Interviewer: Which surface of glutathione S-transferase does this nanobody cover?

The target sequence is: MHTLFYSPAACSLAPHIVLEEIGKPFGLELVRAGVDTVKPDWFARNPKGRVPALTGVPGSIGGGPDLLTECNAIMIYLARTNPEVGLVPADPAREARMIEWMNWLAASFHAAAYASVRRPGRFLDDPALHPQLQEKGMRTVKEHCALIDRILADGRDWAVPGGYTLADPYLFTFYVFLYRFEGFDRSPYPAWTAHAAKVLERPAVRRALAQEGIAMDLPA

The starting nanobody is: QVQLQESGGGLVQAGGSLRLSCTTSGFTFGNPVKSWFRQAPGEEREFVGAILPLGIILDYADSVKGRFTISRDNAKNTFYLQMNSLKTEDTAVYYCAKAKGDDEDTAESAMGYWGQGTQVTVSS

Predicted starting complex, target first:
């Protein structure tokens, strides 16, 4: 049985949804971002000092013993060990498009754009410089939101046309991230909002949100 | 300029209820933790509870669990403390606060913006 270390409405929501889509028993353990994640006992378990982390996967590279880290690695592992759920496409081209979404979201959106607004200290030590970085970061976040919306607006059923994949709960998790910006206007992104609404209708997604204590309203 | 303003304090009989409101204004990057604290006469200020966006409750102090509920209305830039089954020990000045950072730290030292406080007096 796996245990997921998570923080509410953080990137750990994506593998949390995947665990619910699988429907087998799993454990959840809260590790609050910015509070618990900076303590020595968490670093002893996960030297990267982050969530998500998943227990019961031997051969650690960057986590403690039996911990798998990195959101995309966790989701791919869970999907590959439960192939009957069908979260990874069998077709290599569709799988590549799923991975393209996942890599771009992790590297460009989360680690570069989003982090420059939410975690400016990762980039610049001097707090006097943070507002300039955050202003630029917010413009980049909006550019990424617009690109997501444009891609989703072509009539496709899911992020990768032809079926629900790991890209969908991950993309939904980034839509949830927008609520971390007080007063953020989501009205320019109607296709992404429609995608998020569709993902939200899934029972597995509703269970994950309830377990994290998330109450979410979508814009009209 | 970030401002917080409490309202709804007053005198109430033990066993009664009050609802405090905190209206926030001004700009910060992010949507940080919003918290209630209280300070009884002669005591240090103590944590009451905290809430994140999307209605996520971070914690309540043990002394108020089951009796107090925090909620927020983002459209009105307001968050609330519903206090039920009040006890004389709940008599205090209640403060709303907003974290200076965007982490989930609820410690008093992580709060960067405070209201002026509102008196709640619970009579026996």
């Amino acid at each position: 049985m796996h245990t997921l270390f998570y923080s509410p409405a953080a990137c750990s929501l994506a593998p949390h949804i995947v665990l619910e889509e699988i429907g087998k028993p799993f454990g959840l353990e809260l590790v609050r971002a910015g509070v618990d994640t900076v303590k020595p006992d968490w670093f002893a378990r996960n030297p990267k000092g982050r969530v998500p982390a998943l227990t019961g996967v031997p051969g650690s590279i960057g986590g403690g013993p039996d911990l798998l880290t990195e959101c995309n690695a966790i989701m791919i592992y869970l999907a590959r060990t439960n192939p009957e759920v069908g979260l990874v496409p069998a077709d290599p081209a569709r799988e590549a498009r799923m991975i393209e979404w996942m890599n771009w979201l992790a590297a460009s959106f989360h680690a570069a754009a989003y982090a420059s607004v939410r975690r400016p200290g990762r980039f610049l030590d001097d707090p006097a410089l943070h507002p300039q970085l955050q202003e630029k970061g917010m413009r980049t976040v909006k550019e990424h939101c617009a690109l997501i919306d444009r891609i989703l607006a072509d009539g496709r059923d899911w992020a990768v046309p032809g079926g629900y994949t790991l890209a969908d709960p991950y993309l939904f998790t980034f839509y949830v991230f927008l609520y971390r910006f007080e007063g953020f206007d989501r009205s320019p992104y109607p296709a992404w909002t429609a995608h998020a609404a569709k993902v939200l209708e899934r029972p597995a997604v509703r269970r994950a949100l309830a377990q994290e204590g998330i109450a979410m309203d979508l814009p009209a | 300029q970030v401002q917080l303003q409490e309202s709804g304090g007053g005198l109430v009989q033990a066993g009664g209820s009050l609802r405090l409101s905190c209206t926030t204004s001004g700009f910060t990057f992010g949507n940080p933790v919003k918290s209630w604290f209280r300070q009884a006469p002669g005591e240090e200020r103590e944590f009451v509870g905290a809430i994140l966006p999307l209605g996520i409750i971070l914690d309540y102090a043990d002394s108020v669990k089951g009796r107090f509920t925090i909620s927020r209305d983002n459209a009105k830039n307001t968050f609330y403390l519903q206090m039920n089954s009040l006890k004389t020990e709940d008599t205090a000045v209640y403060y709303c606060a907003k974290a200076k950072g965007d982490d989930e730290d609820t410690a008093e030292s992580a709060m960067g913006y405070w209201g002026q406080g509102t008196q709640v007096t619970v009579s026996s």

Designer: It covers a patch of helices and loops, with hydrophobic surface around target Y179, I214 and M216, and charged side chains including R32, R118, R180 and E182. All structures and binding outcomes here are computed, and none has been checked by experiment.

Interviewer: Binder P32, in CDR1, has no lasting target contact. Which way does affinity move with P32→K?

Designer: Sharply downward, in the prediction, and no reliable binding arrangement emerges. Contacts don't explain this, though proline may hold the loop in shape. The starting design remains the running best.

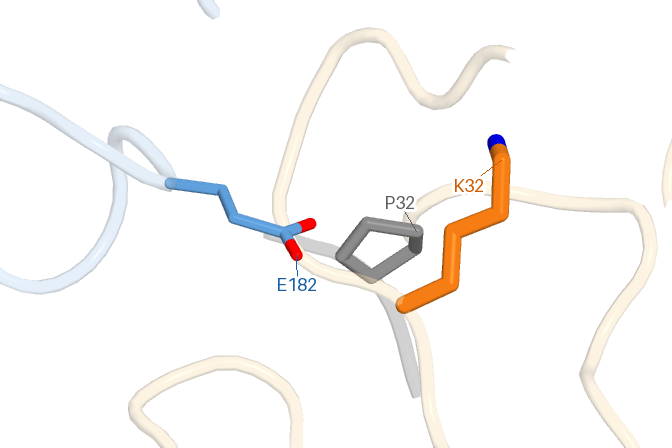
P32→K beside target E182, with the old side chain gray, the new one orange and target residues blue. Each close-up shows one of several predicted models, with close polar atoms joined by dashes; a bond that most other predictions lack is treated as absent in the text.

Interviewer: Binder L54, in CDR2, rests against target Y179, I214 and M216 and shares a backbone hydrogen bond with A215. Binder D102, in CDR3, forms a salt bridge with target R118. Might L54→I/D102→T bind more poorly?

Designer: Yes, much poorer binding is expected, with no convincing complex. Isoleucine branches nearer the backbone and may fit badly, while threonine gives up the charge. Either could be responsible, and neither is kept.

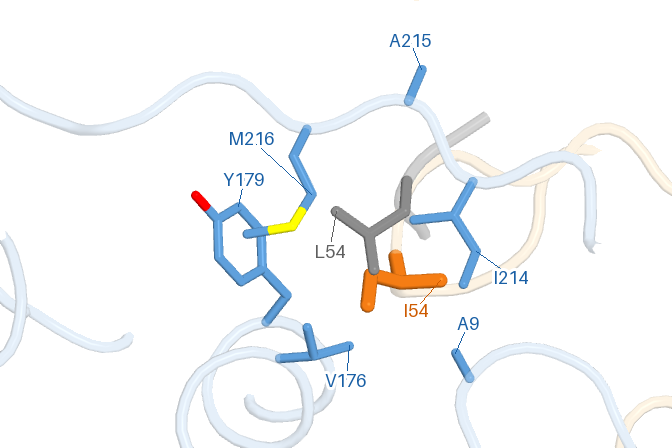
L54→I among target A9, V176, Y179, I214, A215 and M216.

Interviewer: Binder G30, in CDR1, grazes target R180 and E182. Predict the effect of G30→H on complex formation.

Designer: It is predicted to be essentially unaffected. Histidine only brushes those residues and target F181, which suggests room for a side chain but little to grip. Binder T28 gains hydrogen bonds to target E182 without evident benefit, and glycine stays.

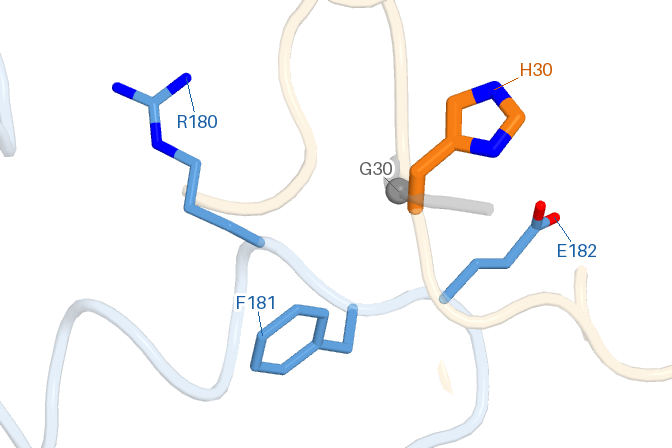
G30→H near target R180, F181 and E182.

Interviewer: In CDR3, binder D103 and D105 lie against target G34 and V35, respectively. True or false: D103→S/D105→N would cost some binding.

Designer: False; it is predicted to gain binding and becomes the running best. Serine makes no persistent contact and asparagine skims target V35, while binder E104 gains a salt bridge to target R118. Removing charges from this very acidic loop may ease internal repulsion or the cost of shedding water, but neither edit can be credited alone.

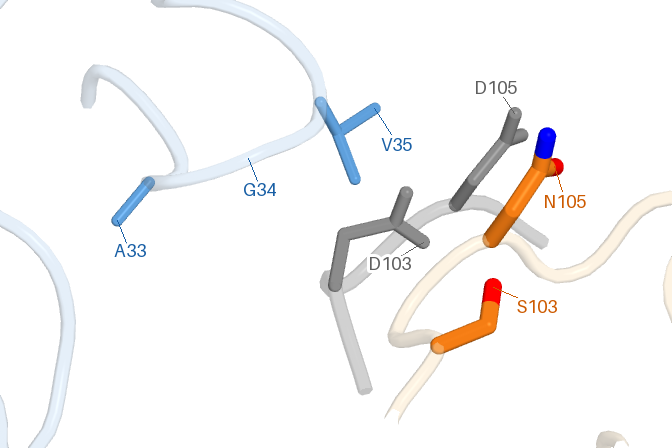
D103→S/D105→N alongside target A33, G34 and V35.

Interviewer: Binder A99, in CDR3, makes no consistent target contact. Where does affinity go with A99→G?

Designer: Nowhere much; predicted affinity stays put. Glycine makes no steady contact either. Binder P53, L58 and E104 gain contacts with target Y179, R32 and R180, respectively, while binder N31 loses some with target R180 and E182. These shifts may cancel, and alanine stays.

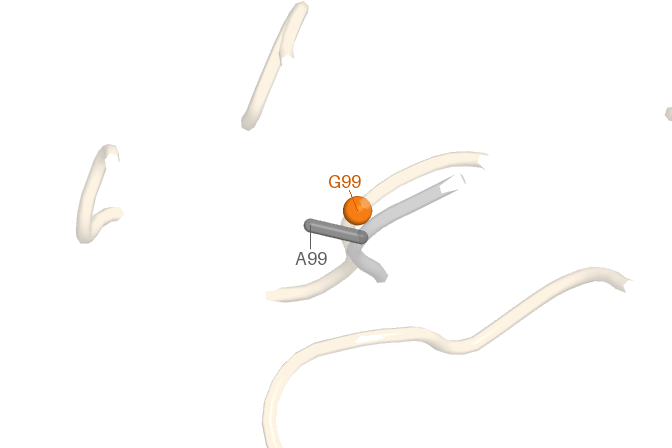
A99→G, with no target residue close enough to draw.

Interviewer: In CDR2, binder L54 sits against target Y179, I214 and M216, while binder L58 just reaches target R32. Might L54→R/L58→D weaken binding?

Designer: Yes, far weaker binding is expected, and the candidate has no dependable placement. Arginine on a hydrophobic patch is a plausible cause, although the aspartate could contribute. Both edits are dropped.

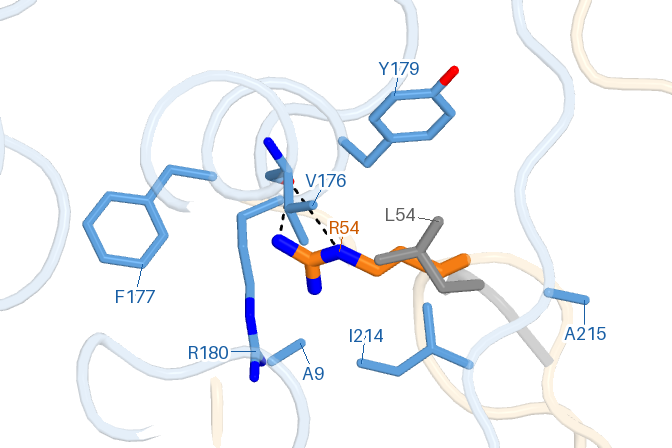
L54→R amid target residues including V176, Y179, R180 and I214.

Interviewer: Binder F29, in CDR1, lies along target Q134, E135 and M138. Binder E104 forms salt bridges with target R118 and R180. What does F29→N/E104→Q do to complex formation?

Designer: It is predicted to be strongly disfavoured, with no settled binding mode. Asparagine removes an aromatic face from the target helix, and glutamine removes a charge. Their effects can't be separated, and the running best stands.

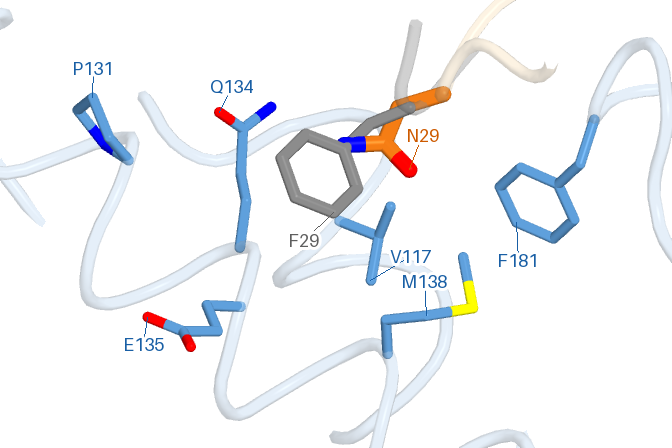
F29→N with target V117, P131, Q134, E135, M138 and F181.

Interviewer: Binder F27, in CDR1, lightly touches target E182, and binder E104 pairs with those same arginines. True or false: F27→I/E104→S would cost binding.

Designer: True, a large loss is predicted, leaving no trustworthy complex to inspect. F27 may support its loop's shape, or serine may offer too little in place of glutamate. Neither edit is retained.

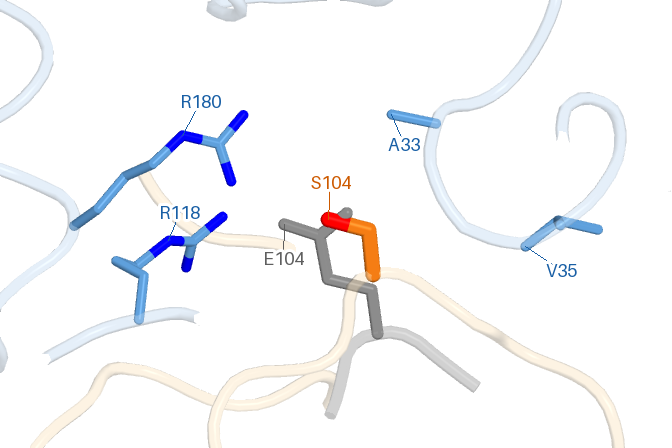
E104→S near target A33, V35, R118 and R180.

Interviewer: With binder F29 on the target helix and binder E104 bridging target R118 and R180, which direction does affinity take with F29→Y/E104→L?

Designer: Steeply downward, as modelled, with no credible docking arrangement. Tyrosine's hydroxyl may be hard to accommodate, and leucine cannot form salt bridges, but this pair doesn't reveal which change matters. The running best is unchanged.

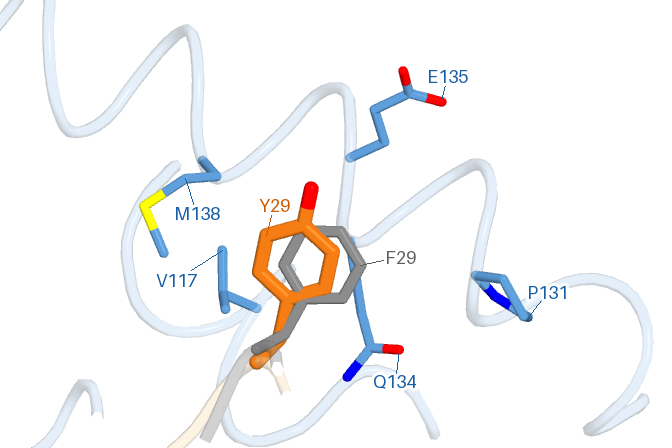
F29→Y beside target V117, P131, Q134, E135 and M138.

Interviewer: Binder F29 contacts target Q134, E135 and M138, and binder L54 contacts target Y179, I214 and M216. Might F29→W/L54→N bind less well?

Designer: Yes, it should bind far less well, and its position on the target is unresolved. Tryptophan may be too bulky, or asparagine too polar for leucine's site. The candidate is set aside.

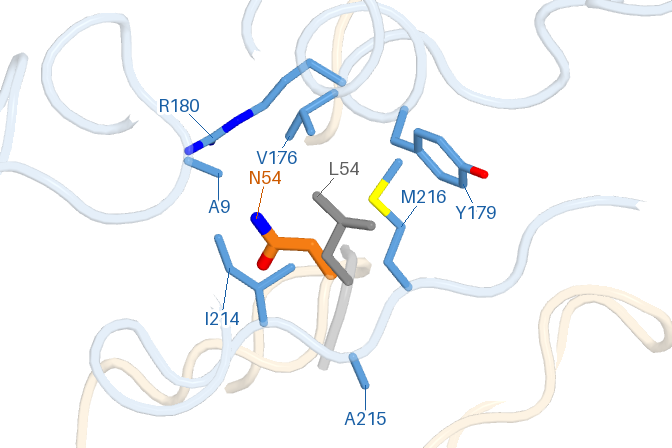
L54→N, overlaid on the earlier design's pose, with target residues including Y179, I214 and M216.

Interviewer: Binder P53, in CDR2, grazes target Y179, and binder E104 still pairs with target R118 and R180. Predict how P53→V/E104→L affects complex formation.

Designer: It is predicted to be favoured, making this the running best. Valine nestles against target Y179 and R180. Leucine lies against target R32 and A33, with a backbone hydrogen bond to A33. Binder L58 and S103 also gain hydrogen bonds to target R32 and G34, respectively. Added packing and hydrogen bonding plausibly outweigh the lost salt bridges. Since E104→L also appears in the poor F29→Y candidate, either tyrosine is the problem there or leucine needs valine's help.

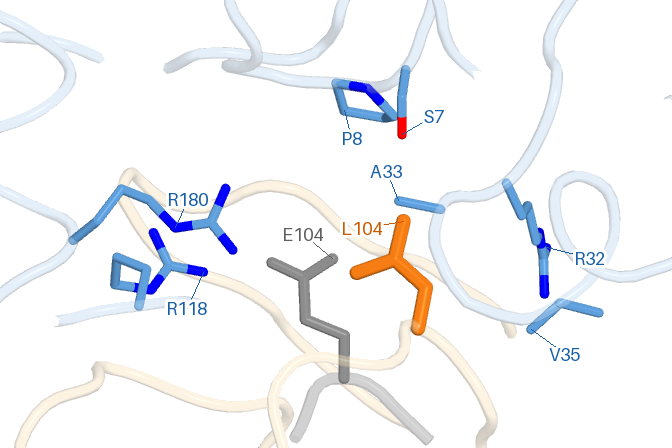
E104→L among target S7, P8, R32, A33, V35, R118 and R180.

Interviewer: Binder N31, in CDR1, hydrogen-bonds to the target backbone at Y179 and R180, and binder S103 does so at target G34. True or false: N31→M/S103→L would sacrifice binding.

Designer: True, the computed loss is large, with no clear bound arrangement. Neither new side chain can donate a hydrogen bond, which may leave target backbone groups unsatisfied. Both edits are discarded.

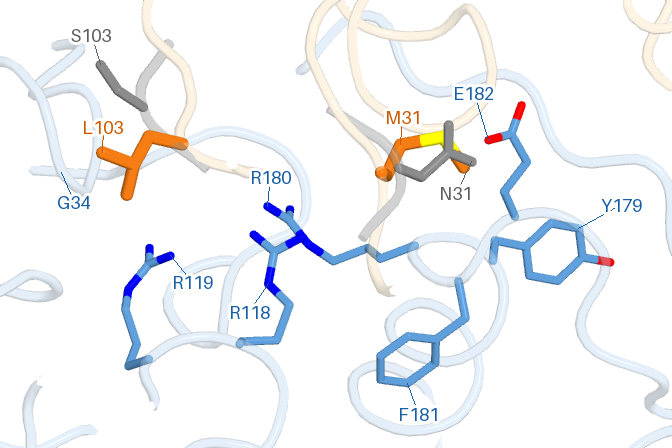
N31→M/S103→L with target residues including G34, Y179, R180 and E182.

Interviewer: Binder L54 meets target Y179, I214 and M216, and binder L104 meets target R32 and A33. Which way does affinity move with L54→F/L104→I?

Designer: Far downward, by prediction, and no reliable complex appears. Both replacements are hydrophobic, so shape probably matters at one or both sites. The leucines stay.

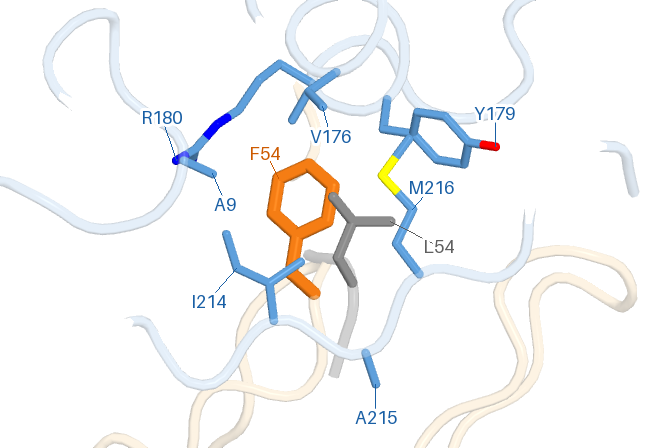
L54→F among target A9, V176, Y179, R180, I214, A215 and M216.

Interviewer: Binder I56, in CDR2, rests on target P8 and I214, and binder D102 now forms salt bridges with target R118 and R119. Might I56→V/D102→I bind more poorly?

Designer: No; predicted binding is similar. Valine keeps the same partners, and isoleucine lies against both arginines, perhaps replacing charge pairing with packing. Binder F29 loses its contact with target E135. The running best holds.

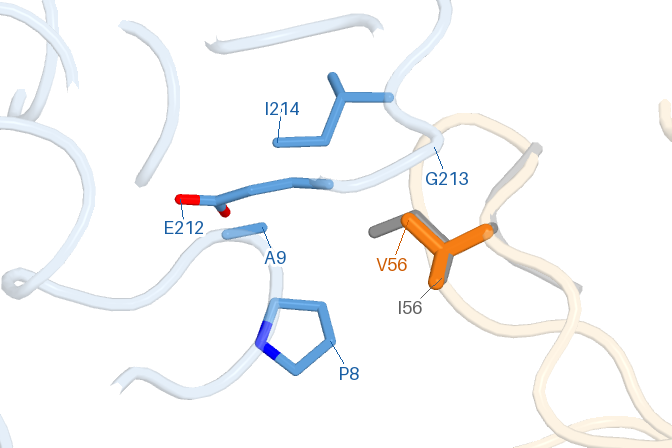
I56→V near target P8, A9, E212, G213 and I214.

Interviewer: Binder G55, in CDR2, skims target G213. What is the prediction for complex formation with G55→N?

Designer: It is predicted to be favoured, and the edit is kept. Asparagine only brushes target G213 and A215, so contacts don't explain the gain. An effect on loop shape is possible.

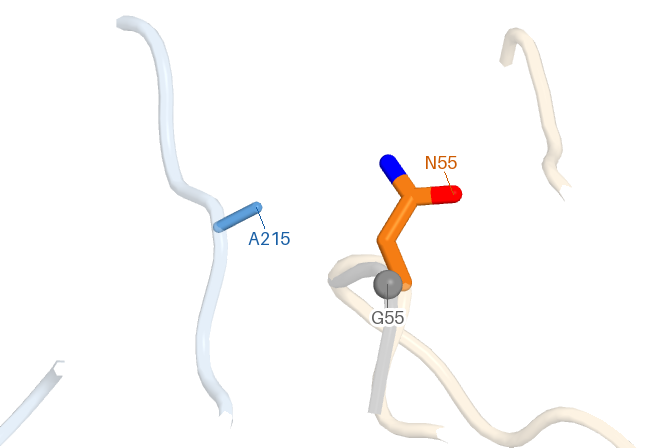
G55→N beside target A215.

Interviewer: Which design is best overall?

Designer: The one carrying P53→V/G55→N/D103→S/E104→L/D105→N, which is predicted to bind far better than the start, with a confidently modelled interface.

Its sequence is: QVQLQESGGGLVQAGGSLRLSCTTSGFTFGNPVKSWFRQAPGEEREFVGAILVLNIILDYADSVKGRFTISRDNAKNTFYLQMNSLKTEDTAVYYCAKAKGDSLNTAESAMGYWGQGTQVTVSS

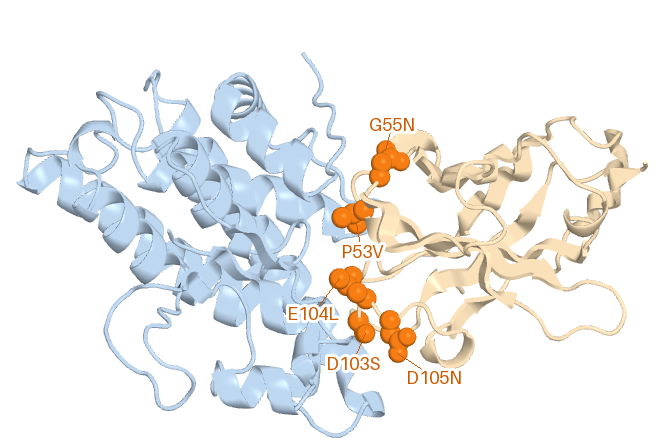
The whole final complex, with the target pale blue, the binder pale orange and side chains that differ from the start as orange spheres.

Interviewer: What does this target want from a binder?

Designer: The predictions favour well-fitted hydrophobic side chains: binder F29 against target V117, Q134, E135 and M138; binder L54 against target Y179, I214 and M216; and a branched aliphatic residue at binder position 56 against target P8 and I214. Binder V53 and L104, favoured together, extend that packing.

Around these, the predictions favour small neutral polar residues at binder positions 55, 103 and 105, and retain binder N31 on the target backbone. Binder K34 and K98 pair with target E182, supported by hydrogen bonds from binder T24 and T28. Negative charge in CDR3 appears partly dispensable.

They argue against lysine in place of binder P32. Every candidate altering binder F27, F29, N31 or L54 also fares far worse, even with similar side chains at 29 and 54. Those edits all come in pairs, so individual blame is uncertain, but the predictions favour leaving these residues alone.